Substitutions in a minibinder against a protein adenylyltransferase

The target is a protein adenylyltransferase from Bacillota.

Target sequence: MNDKYVYPDSDVLQNKFDVKNQDKLERLERMLTGRRLIELFKDPLEGQFDLNHLQRIHSYIFQDIYEWAGELRTVNITKGNYFALHNVMVPYFEEHVTVPLHEEKFLEGVSGKSDLAQRMAIYFDHVNAAHPFREGNGRAQREFFRTLALRHGFQLDWSKASQEEMIESSKQALAKMDPTGLEEILYRCMYRV

Starting binder sequence: MTFEEAVEKLRERAKKAGLEEQFEILKEFYKSYYFGDSLLEEFEDFLSFSDEEFEKRLRFASK

The predicted pose of the binder on its target:
């Protein structure tokens, strides 16, 4: 994306270390975000599962590498998928995630693994479609839903899924309004603690 | 190598350093955020660390 987030004539994201090599940035980002994710693993951020909660998660994960950590994107993302346009992303998230999740009282009436996976797949799809950040949406989203699953006594083991199958299932949900692939992945990854 | 092979190599390395419990905690952390194919890459990188760096990472994860 040729935008204000990258260095001139480059696809490399501007960052706090002025690293302009993509491979070096990826390694640095993994190291710095990994430290913050370990902290969240031990002590999740509490919140109301609204956009602000997701922003606080993103800010926490990326605070050491990007000045824009936790900030909503101000550009559209057109590569590979039809994510929400940035000017309507906030109302989209409110309408399809925040309000319905609150109305279901954060899924408190859902008691079984199968039912939880089904319900979470719907919200997982909508958060992905909103795609609120310039980068780092995946990790922020996985922490968001890890926190939700924990409320129900479940953990998520993503090592049981591949990135390729997650991408394909997400495309199916976006393109065909069919989250059954995501549901199957969530069911397979979910386990009671 | 397979993910399981990488796990066993890392477990044995951690065991030799007296940090096996810390490795199990770190393994659970990685499974909570990373897909299997990406996780193998992370573990291969982890195997490449010096003993000093390897042990620092394990101790941080267990705090």
């Amino acid at each position: 994306m040729n935008d204000k987030y990258v260095y001139p004539d480059s696809d490399v994201l501007q960052n706090k270390f002025d690293v302009k090599n993509q491979d070096k940035l990826e390694r640095l980002e993994r190291m710095l975000t990994g430290r913050r994710l370990i902290e969240l693993f031990k002590d999740p951020l509490e919140g109301q599962f609204d956009l602000n909660h997701l922003q606080r998660i993103h800010s926490y994960i990326f605070q050491d590498i990007y000045e824009w950590a936790g900030e909503l994107r101000t550009v559209n993302i057109t590569k590979g998928n039809y994510f929400a346009l940035h000017n309507v992303m906030v109302p989209y998230f409110e309408e399809h995630v925040t309000v319905p999740l609150h109305e279901e009282k954060f899924l408190e009436g859902v008691s079984g693994k199968s039912d939880l996976a089904q319900r979470m797949a719907i919200y997982f799809d909508h958060v992905n479609a909103a795609h609120p950040f310039r980068e780092g949406n995946g990790r922020a989203q996985r922490e968001f839903f890890r926190t939700l699953a924990l409320r129900h006594g479940f953990q998520l083991d993503w090592s049981k899924a591949s990135q390729e199958e997650m991408i394909e299932s997400s495309k199916q949900a976006l393109a065909k309004m069919d989250p059954t692939g995501l549901e199957e992945i969530l069911y397979r990854c979910m386990y009671r603690v | 190598m397979t993910f399981e092979e990488a796990v066993e190599k890392l477990r044995e390395r951690a065991k030799k350093a007296g940090l096996e419990e810390q490795f199990e905690i770190l393994k659970e952390f990685y499974k909570s955020y990373y897909f299997g194919d990406s996780l193998l890459e992370e573990f291969e990188d982890f195997l490449s660390f010096s003993d000093e760096e390897f042990e620092k990472r394990l101790r941080f994860a267990s705090k």

All structures and binding outcomes here come from computer predictions of the complex, and none is measured.

Trial 1. Claim: the binder's F29I variant and the starting design are predicted to bind about equally. True or false?

Result: False; the variant is predicted to bind better and becomes the running best. In binder helix 2, Phe29 lies against target Leu37, Ile38 and Phe41, while Ile29 touches only the latter two. Binder Leu26 and Tyr30 now reach target Ile38, although binder Lys31 loses its salt bridge to target Asp157. The smaller hydrophobic side chain may let the helix settle closer to this patch.

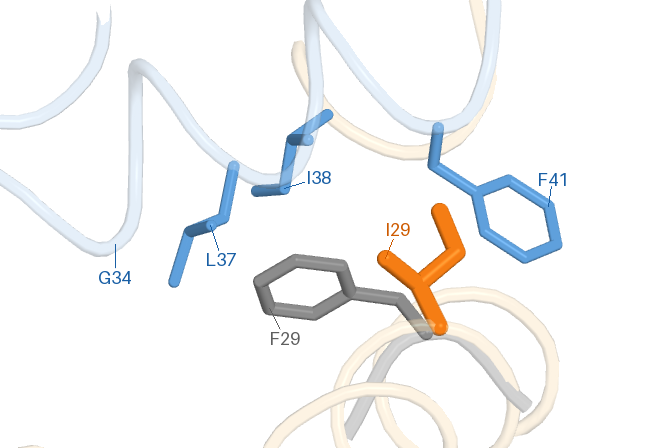
F29I beside target Leu37, Ile38 and Phe41, with the old side chain gray, the new one orange and target residues blue. Throughout, dashed lines are the polar contacts of just the one model drawn; the text goes by what most predictions agree on, which may be fewer bonds.

Trial 2. Up, down or flat: predicted binding after Y33W+Y34P+E42F+F49W?

Result: Sharply down. No reliable binding arrangement emerges. In the running best, binder Tyr33 nestles among target Leu37, Phe41, Glu143 and Arg146 and hydrogen bonds to the last two, while the backbone of binder Tyr34 bonds to target Ser159. Tryptophan lacks the hydroxyl and proline restricts the backbone, so either could disrupt this region. Their effects cannot be separated from adding bulk at binder positions 42 and 49, previously against target Arg30 and Met31.

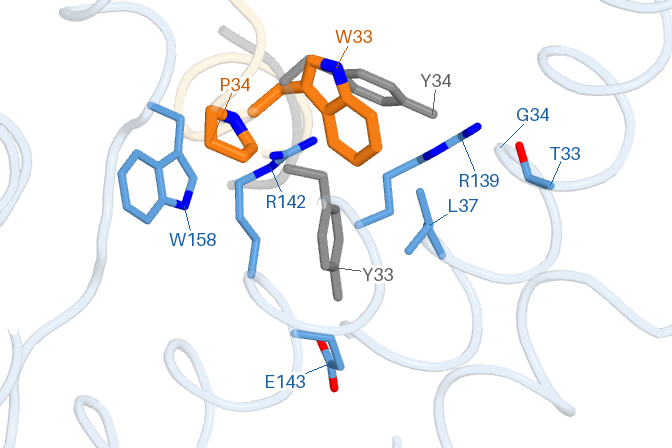
Y33W and Y34P, laid onto the earlier design's pose, near target Leu37, Arg139, Arg142 and Glu143.

Trial 3. Does F35I reduce the binder's predicted affinity?

Result: No, it raises it, and F35I is carried forward. Phe35, in the loop after binder helix 2, touches target Arg142, Trp158, Ala161, Ser162, Gln163 and Met166. Ile35 keeps only Arg142, Ser162 and Met166. Binder Gly36 gains a backbone hydrogen bond to target Trp158, while binder Tyr34 loses its bond to target Ser159. A compact hydrophobic group may seat the loop more comfortably despite touching less.

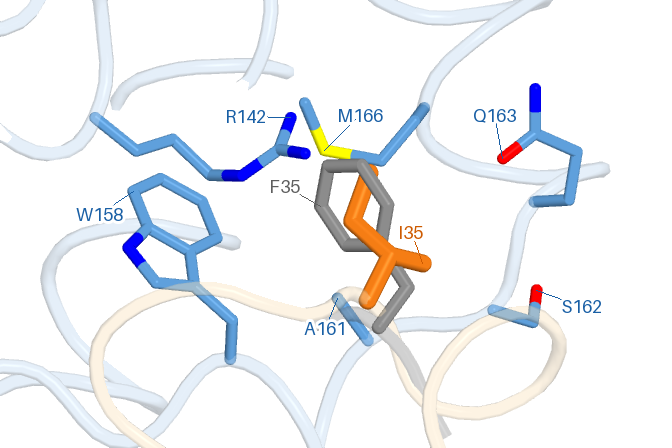
F35I among target Arg142, Trp158, Ser162 and Met166.

Trial 4. In the model, is complex formation favoured or disfavoured by I29W+K31N+D45Q+R57M?

Result: Strongly disfavoured, and the binder's placement becomes uncertain. Tryptophan may crowd target Ile38 and Phe41, where binder Ile29 fits. The other substitutions replace binder Lys31, which rests on target Asp157 and Ser159; binder Asp45, which pairs with target Arg27 and Arg30; and binder Arg57, which bonds to the backbone of target Met31. Any of them could contribute.

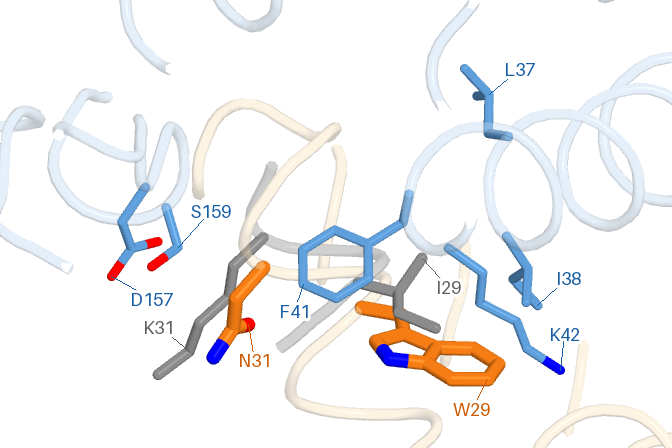
K31N and I29W with target Ile38, Phe41, Asp157 and Ser159.

Trial 5. Assuming the Y34K+A61S variant were built, would it beat the running best at binding the target?

Result: Probably not; it is predicted to fall far short. Binder loop residue Tyr34 leans on target Leu37. Lys34 loses that contact and brings a positive charge near target Arg139, a likely repulsion, though its backbone bonds to target Ser159. In binder helix 4, Ser61 keeps the backbone bond to target Lys42 but loses alanine's contact with target Ile38. Both substitutions trade nonpolar contact for polarity, and either may be costly.

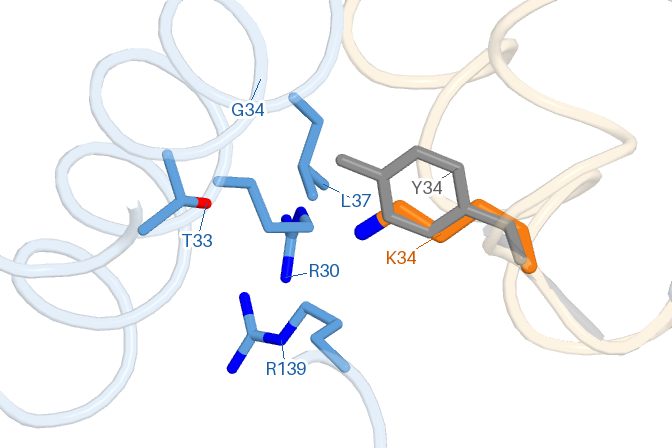
Y34K near target Leu37 and Arg139.

Trial 6. Claim: the L26A+E28K+Y33R+L39F variant and the running best are predicted to bind about equally. True or false?

Result: False; the variant is predicted to bind much worse. The binder moves to a different pose, where its Arg33 pairs with target Asp125 and its Lys28 with target Glu95. The network around binder Tyr33 is gone, as is the contact of binder Leu26 with target Ile38, and binder Phe39 finds no lasting partner. The new salt bridges apparently cannot replace the original fit.

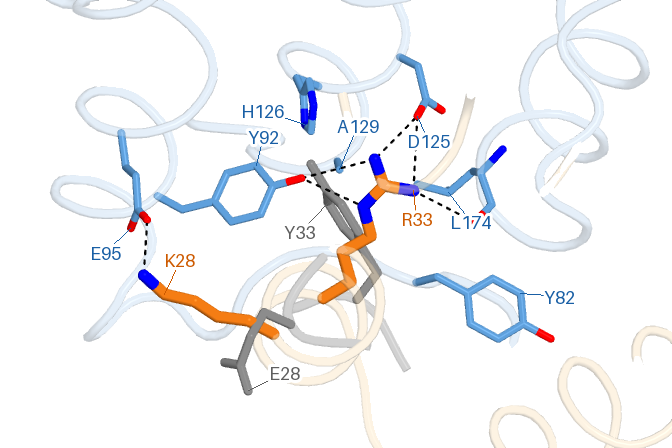
Y33R and E28K, with the old binder laid onto the new pose, near target Tyr92, Glu95, Asp125 and Leu174.

Trial 7. Up, down or flat: predicted binding after Y34F+E42D?

Result: Down, by a wide margin. Binder Phe34 keeps target Leu37 and adds Arg30, Gly34 and Arg139, while Asp42 in binder helix 3 adds a salt bridge to target Arg30. Elsewhere, however, binder Lys31 loses its backbone bond to target Trp158, binder Tyr30 leaves target Ile38, and binder Glu28 approaches the similarly charged target Asp157. The local gains may come at the price of shifting helix 2.

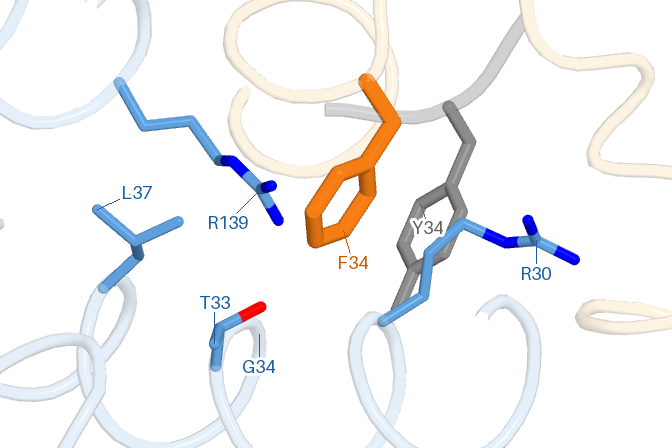
Y34F, with the old binder laid onto the new pose, near target Arg30, Gly34, Leu37 and Arg139.

Trial 8. Does L26Y+K31E+E42Q+R57N reduce the binder's predicted affinity?

Result: No, it leaves it about as is, and the running best stands. Binder Tyr26 no longer touches target Ile38, binder Asn57 loses the bond to target Met31, and binder Gln42 still rests on target Arg30. Binder Glu31 puts negative charge beside target Asp157 but keeps its backbone bond to target Trp158, so the backbone may matter most here. New contacts, including a backbone bond from binder Ser32 to target Trp158, may offset the losses.

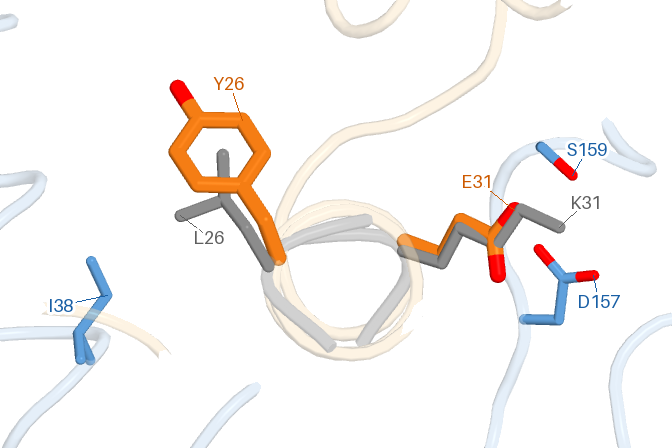
K31E and L26Y with target Ile38, Asp157 and Ser159.

Trial 9. In the model, is complex formation favoured or disfavoured by Y30F+S62A?

Result: Favoured, and both substitutions join the running best. Binder Phe30 meets target Ile38 just as tyrosine does, and binder position 62 still only grazes target Lys42. Binder Phe49 and Arg57 gain packing against target Met31. Dropping a hydroxyl may suit the nonpolar Ile38, and alanine may steady binder helix 4, but the contacts do not single out a cause.

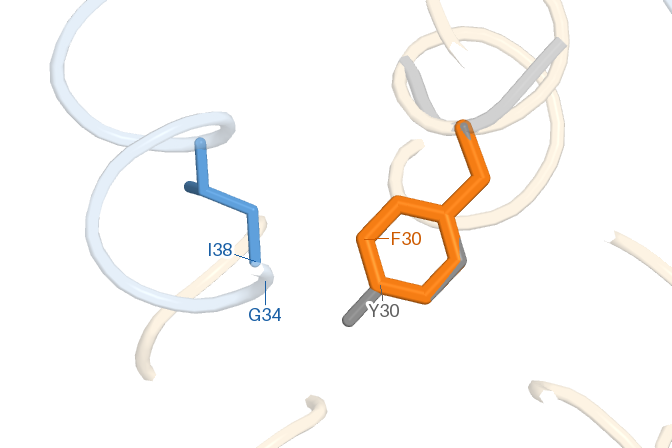
Y30F beside target Gly34 and Ile38.

Trial 10. Assuming the L26W+K31I+Y33F+A62S variant were built, would it beat the running best at binding the target?

Result: Probably not; its predicted binding is far weaker. Binder Phe33 still fits against target Leu37, Phe41 and Glu143, but without the hydroxyl it loses the hydrogen bonds to target Glu143 and Arg146 and to the backbone of Leu37 and Phe41. Contacts at binder positions 26, 31 and 62 hardly change, though binder Arg57 and Ala61 let go of target Met31 and Ile38. The missing hydroxyl is the leading suspect, but it is not tested alone.

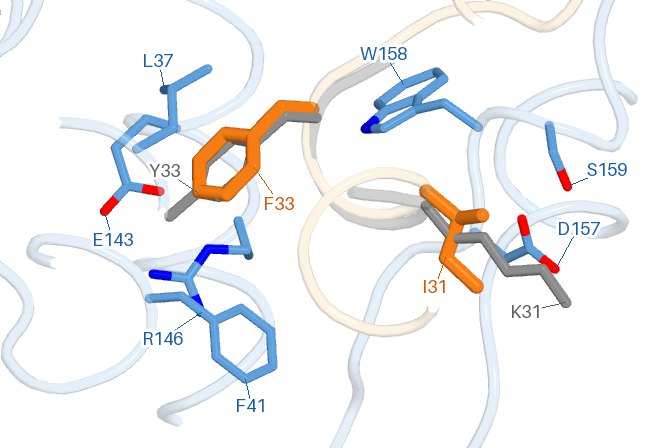
Y33F and K31I with target Leu37, Phe41, Glu143, Arg146 and Asp157.

Trial 11. Claim: the F3L+G36E+S38E+K63S variant and the running best are predicted to bind about equally. True or false?

Result: False; the variant is predicted to bind better, and all its substitutions are kept. In binder helix 3, Glu38 forms a salt bridge with target Arg142 where serine has no steady partner. Binder Glu36 keeps the backbone bond to target Ala161 but not to Trp158. The binder's terminal Ser63 adds a hydrogen bond to target Lys42, and its Leu3 stays off the interface. Binder Glu41 also pairs with target Arg30, and binder Glu28 bonds to target Tyr191. A more negative binder plausibly suits these basic target residues.

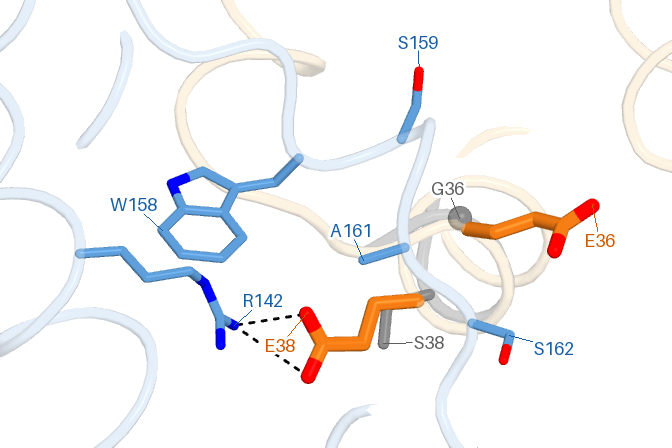
G36E and S38E near target Arg142, Trp158 and Ala161.

Trial 12. Up, down or flat: predicted binding after E36Q+E42K+F60V+S63Y?

Result: Down. Phe60 in binder helix 4 covers target Arg35, Ile38 and Glu39, whereas Val60 merely brushes target Lys42. Binder Tyr63 loses serine's side-chain bond to that lysine. Binder Gln36 keeps the backbone bond to target Ala161, and binder Lys42 bonds to the backbone of target Arg30. Lost packing and a less negative surface could both contribute.

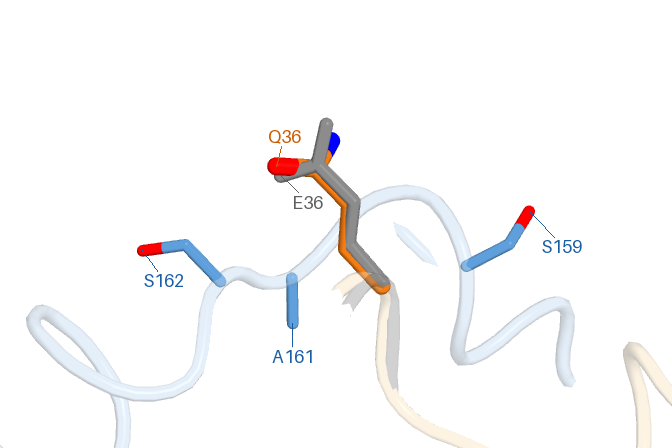
E36Q near target Ser159, Ala161 and Ser162.

Trial 13. Does E21K+E42I reduce the binder's predicted affinity?

Result: No, it stays about the same, and neither substitution is kept. Binder position 21 has no steady target contact with either charge. Binder Ile42 only skims target Arg30, against which glutamate packs, suggesting that this contact contributes little.

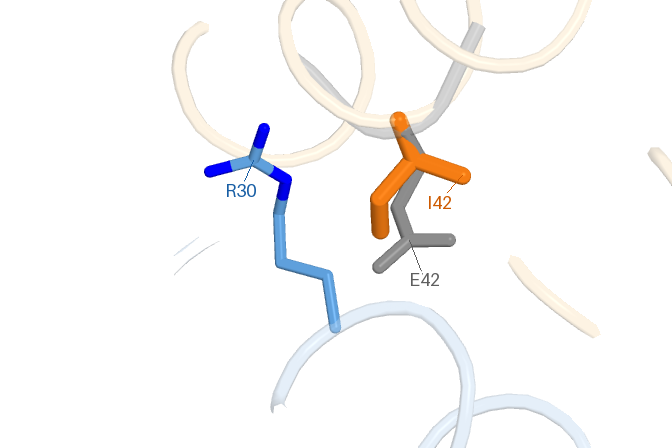
E42I beside target Arg30.

Trial 14. In the model, is complex formation favoured or disfavoured by I35F+E36S+E41R+R57L?

Result: Neither, so the running best stands. Binder Phe35 adds target Arg142 and Ser162 to isoleucine's current contacts, and binder Ser36 adds a side-chain bond to the backbone of target Ala161. Meanwhile binder Arg41 replaces a salt bridge to target Arg30 with like charges, and binder Leu57 loses target Met31. Gains and losses may cancel, so this need not contradict the earlier advantage of Ile35.

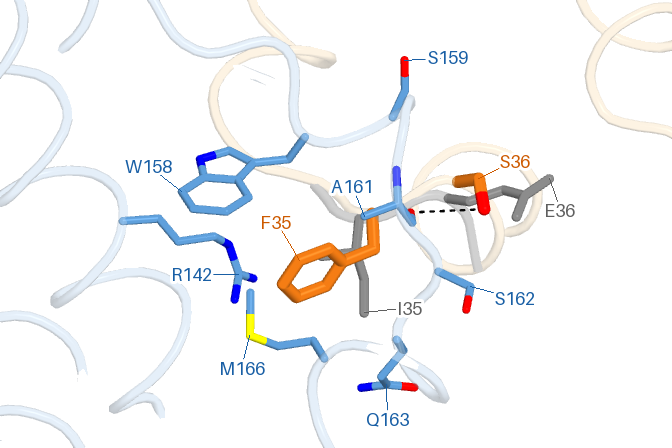
I35F and E36S with target Arg142, Trp158, Ser159, Ala161 and Met166.

Trial 15. Assuming the Y34F variant were built, would it beat the running best at binding the target?

Result: Probably not; they are predicted to be even, and Tyr34 stays. Either ring at binder position 34 rests on target Leu37 and Arg139, with the backbone bonded to target Ser159, so the hydroxyl seems dispensable. The drop in trial 7 may therefore reflect E42D, the combination or the earlier binder sequence.

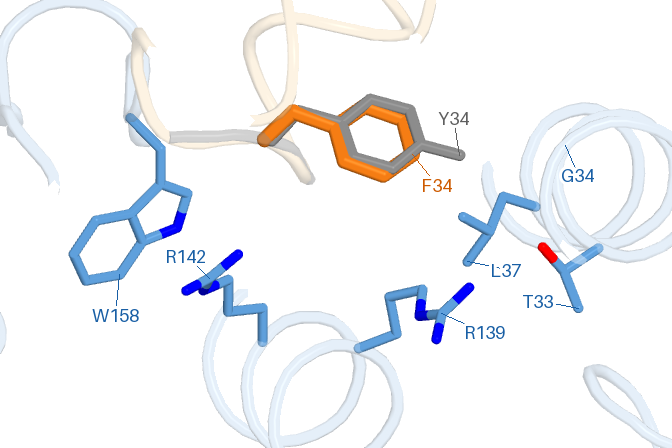
Y34F near target Leu37, Arg139 and Arg142.

Trial 16. Claim: the E41S variant and the running best are predicted to bind about equally. True or false?

Result: True, about equally, and Glu41 stays. Binder Ser41 still touches target Arg30 but cannot form the salt bridge. That pairing seems to add little, perhaps because binder Asp45 also engages this arginine.

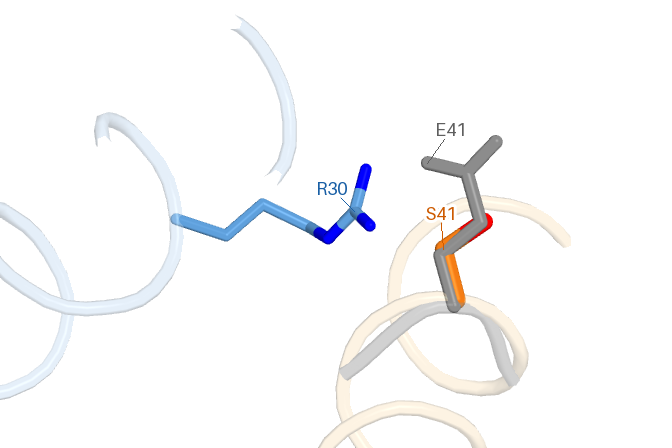
E41S beside target Arg30.

Trial 17. Up, down or flat: predicted binding after E42Q?

Result: Flat, and Glu42 stays. Binder Gln42 exchanges packing on target Arg30 for a hydrogen bond to its backbone. Binder Glu28, Glu41 and Arg57 lose polar links to the target at no clear cost. A negative charge at position 42 appears optional.

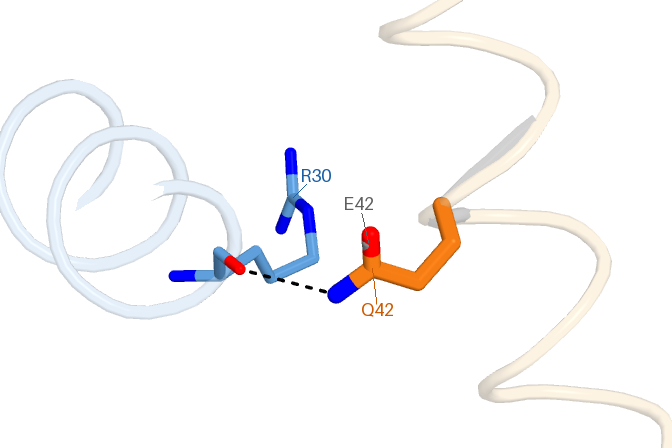
E42Q beside target Arg30.

The best design overall comes from trial 11 and carries F3L+F29I+Y30F+F35I+G36E+S38E+S62A+K63S. Its interface is modelled with confidence, and it is predicted to bind far better than the starting design.

Final binder sequence: MTLEEAVEKLRERAKKAGLEEQFEILKEIFKSYYIEDELLEEFEDFLSFSDEEFEKRLRFAAS

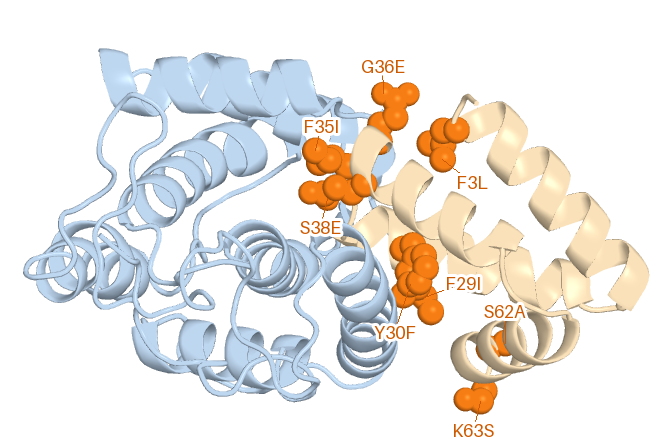
The whole final complex, with the target pale blue, the binder pale orange and side chains that differ from the start as orange spheres.

For this target, the predictions favour hydrophobic side chains of the right size around a tyrosine anchor. Binder Tyr33 sets its ring against target Leu37 and Phe41 and its hydroxyl by target Glu143 and Arg146; every variant replacing it fares far worse, though always alongside other substitutions. Isoleucine at binder positions 29 and 35, facing target Ile38 and Phe41 and target Met166 respectively, has the most direct support, since each improves predicted binding alone. The best design also has aromatic rings at binder positions 30 and 60 against target Ile38, and at 34 against target Leu37, where tyrosine or phenylalanine serves.

Around this core, the predictions favour keeping the backbone bonds from binder positions 31, 34 and 36 to target Trp158, Ser159 and Ala161. Binder Glu38 facing target Arg142 and binder Ser63 facing target Lys42 look useful, though neither is tested alone, while binder positions 41 and 42 tolerate several uncharged replacements. On the evidence of combined substitutions, the binder should avoid tryptophan at 29, proline or lysine at 34, a smaller side chain at 60 and possibly aspartate at 42.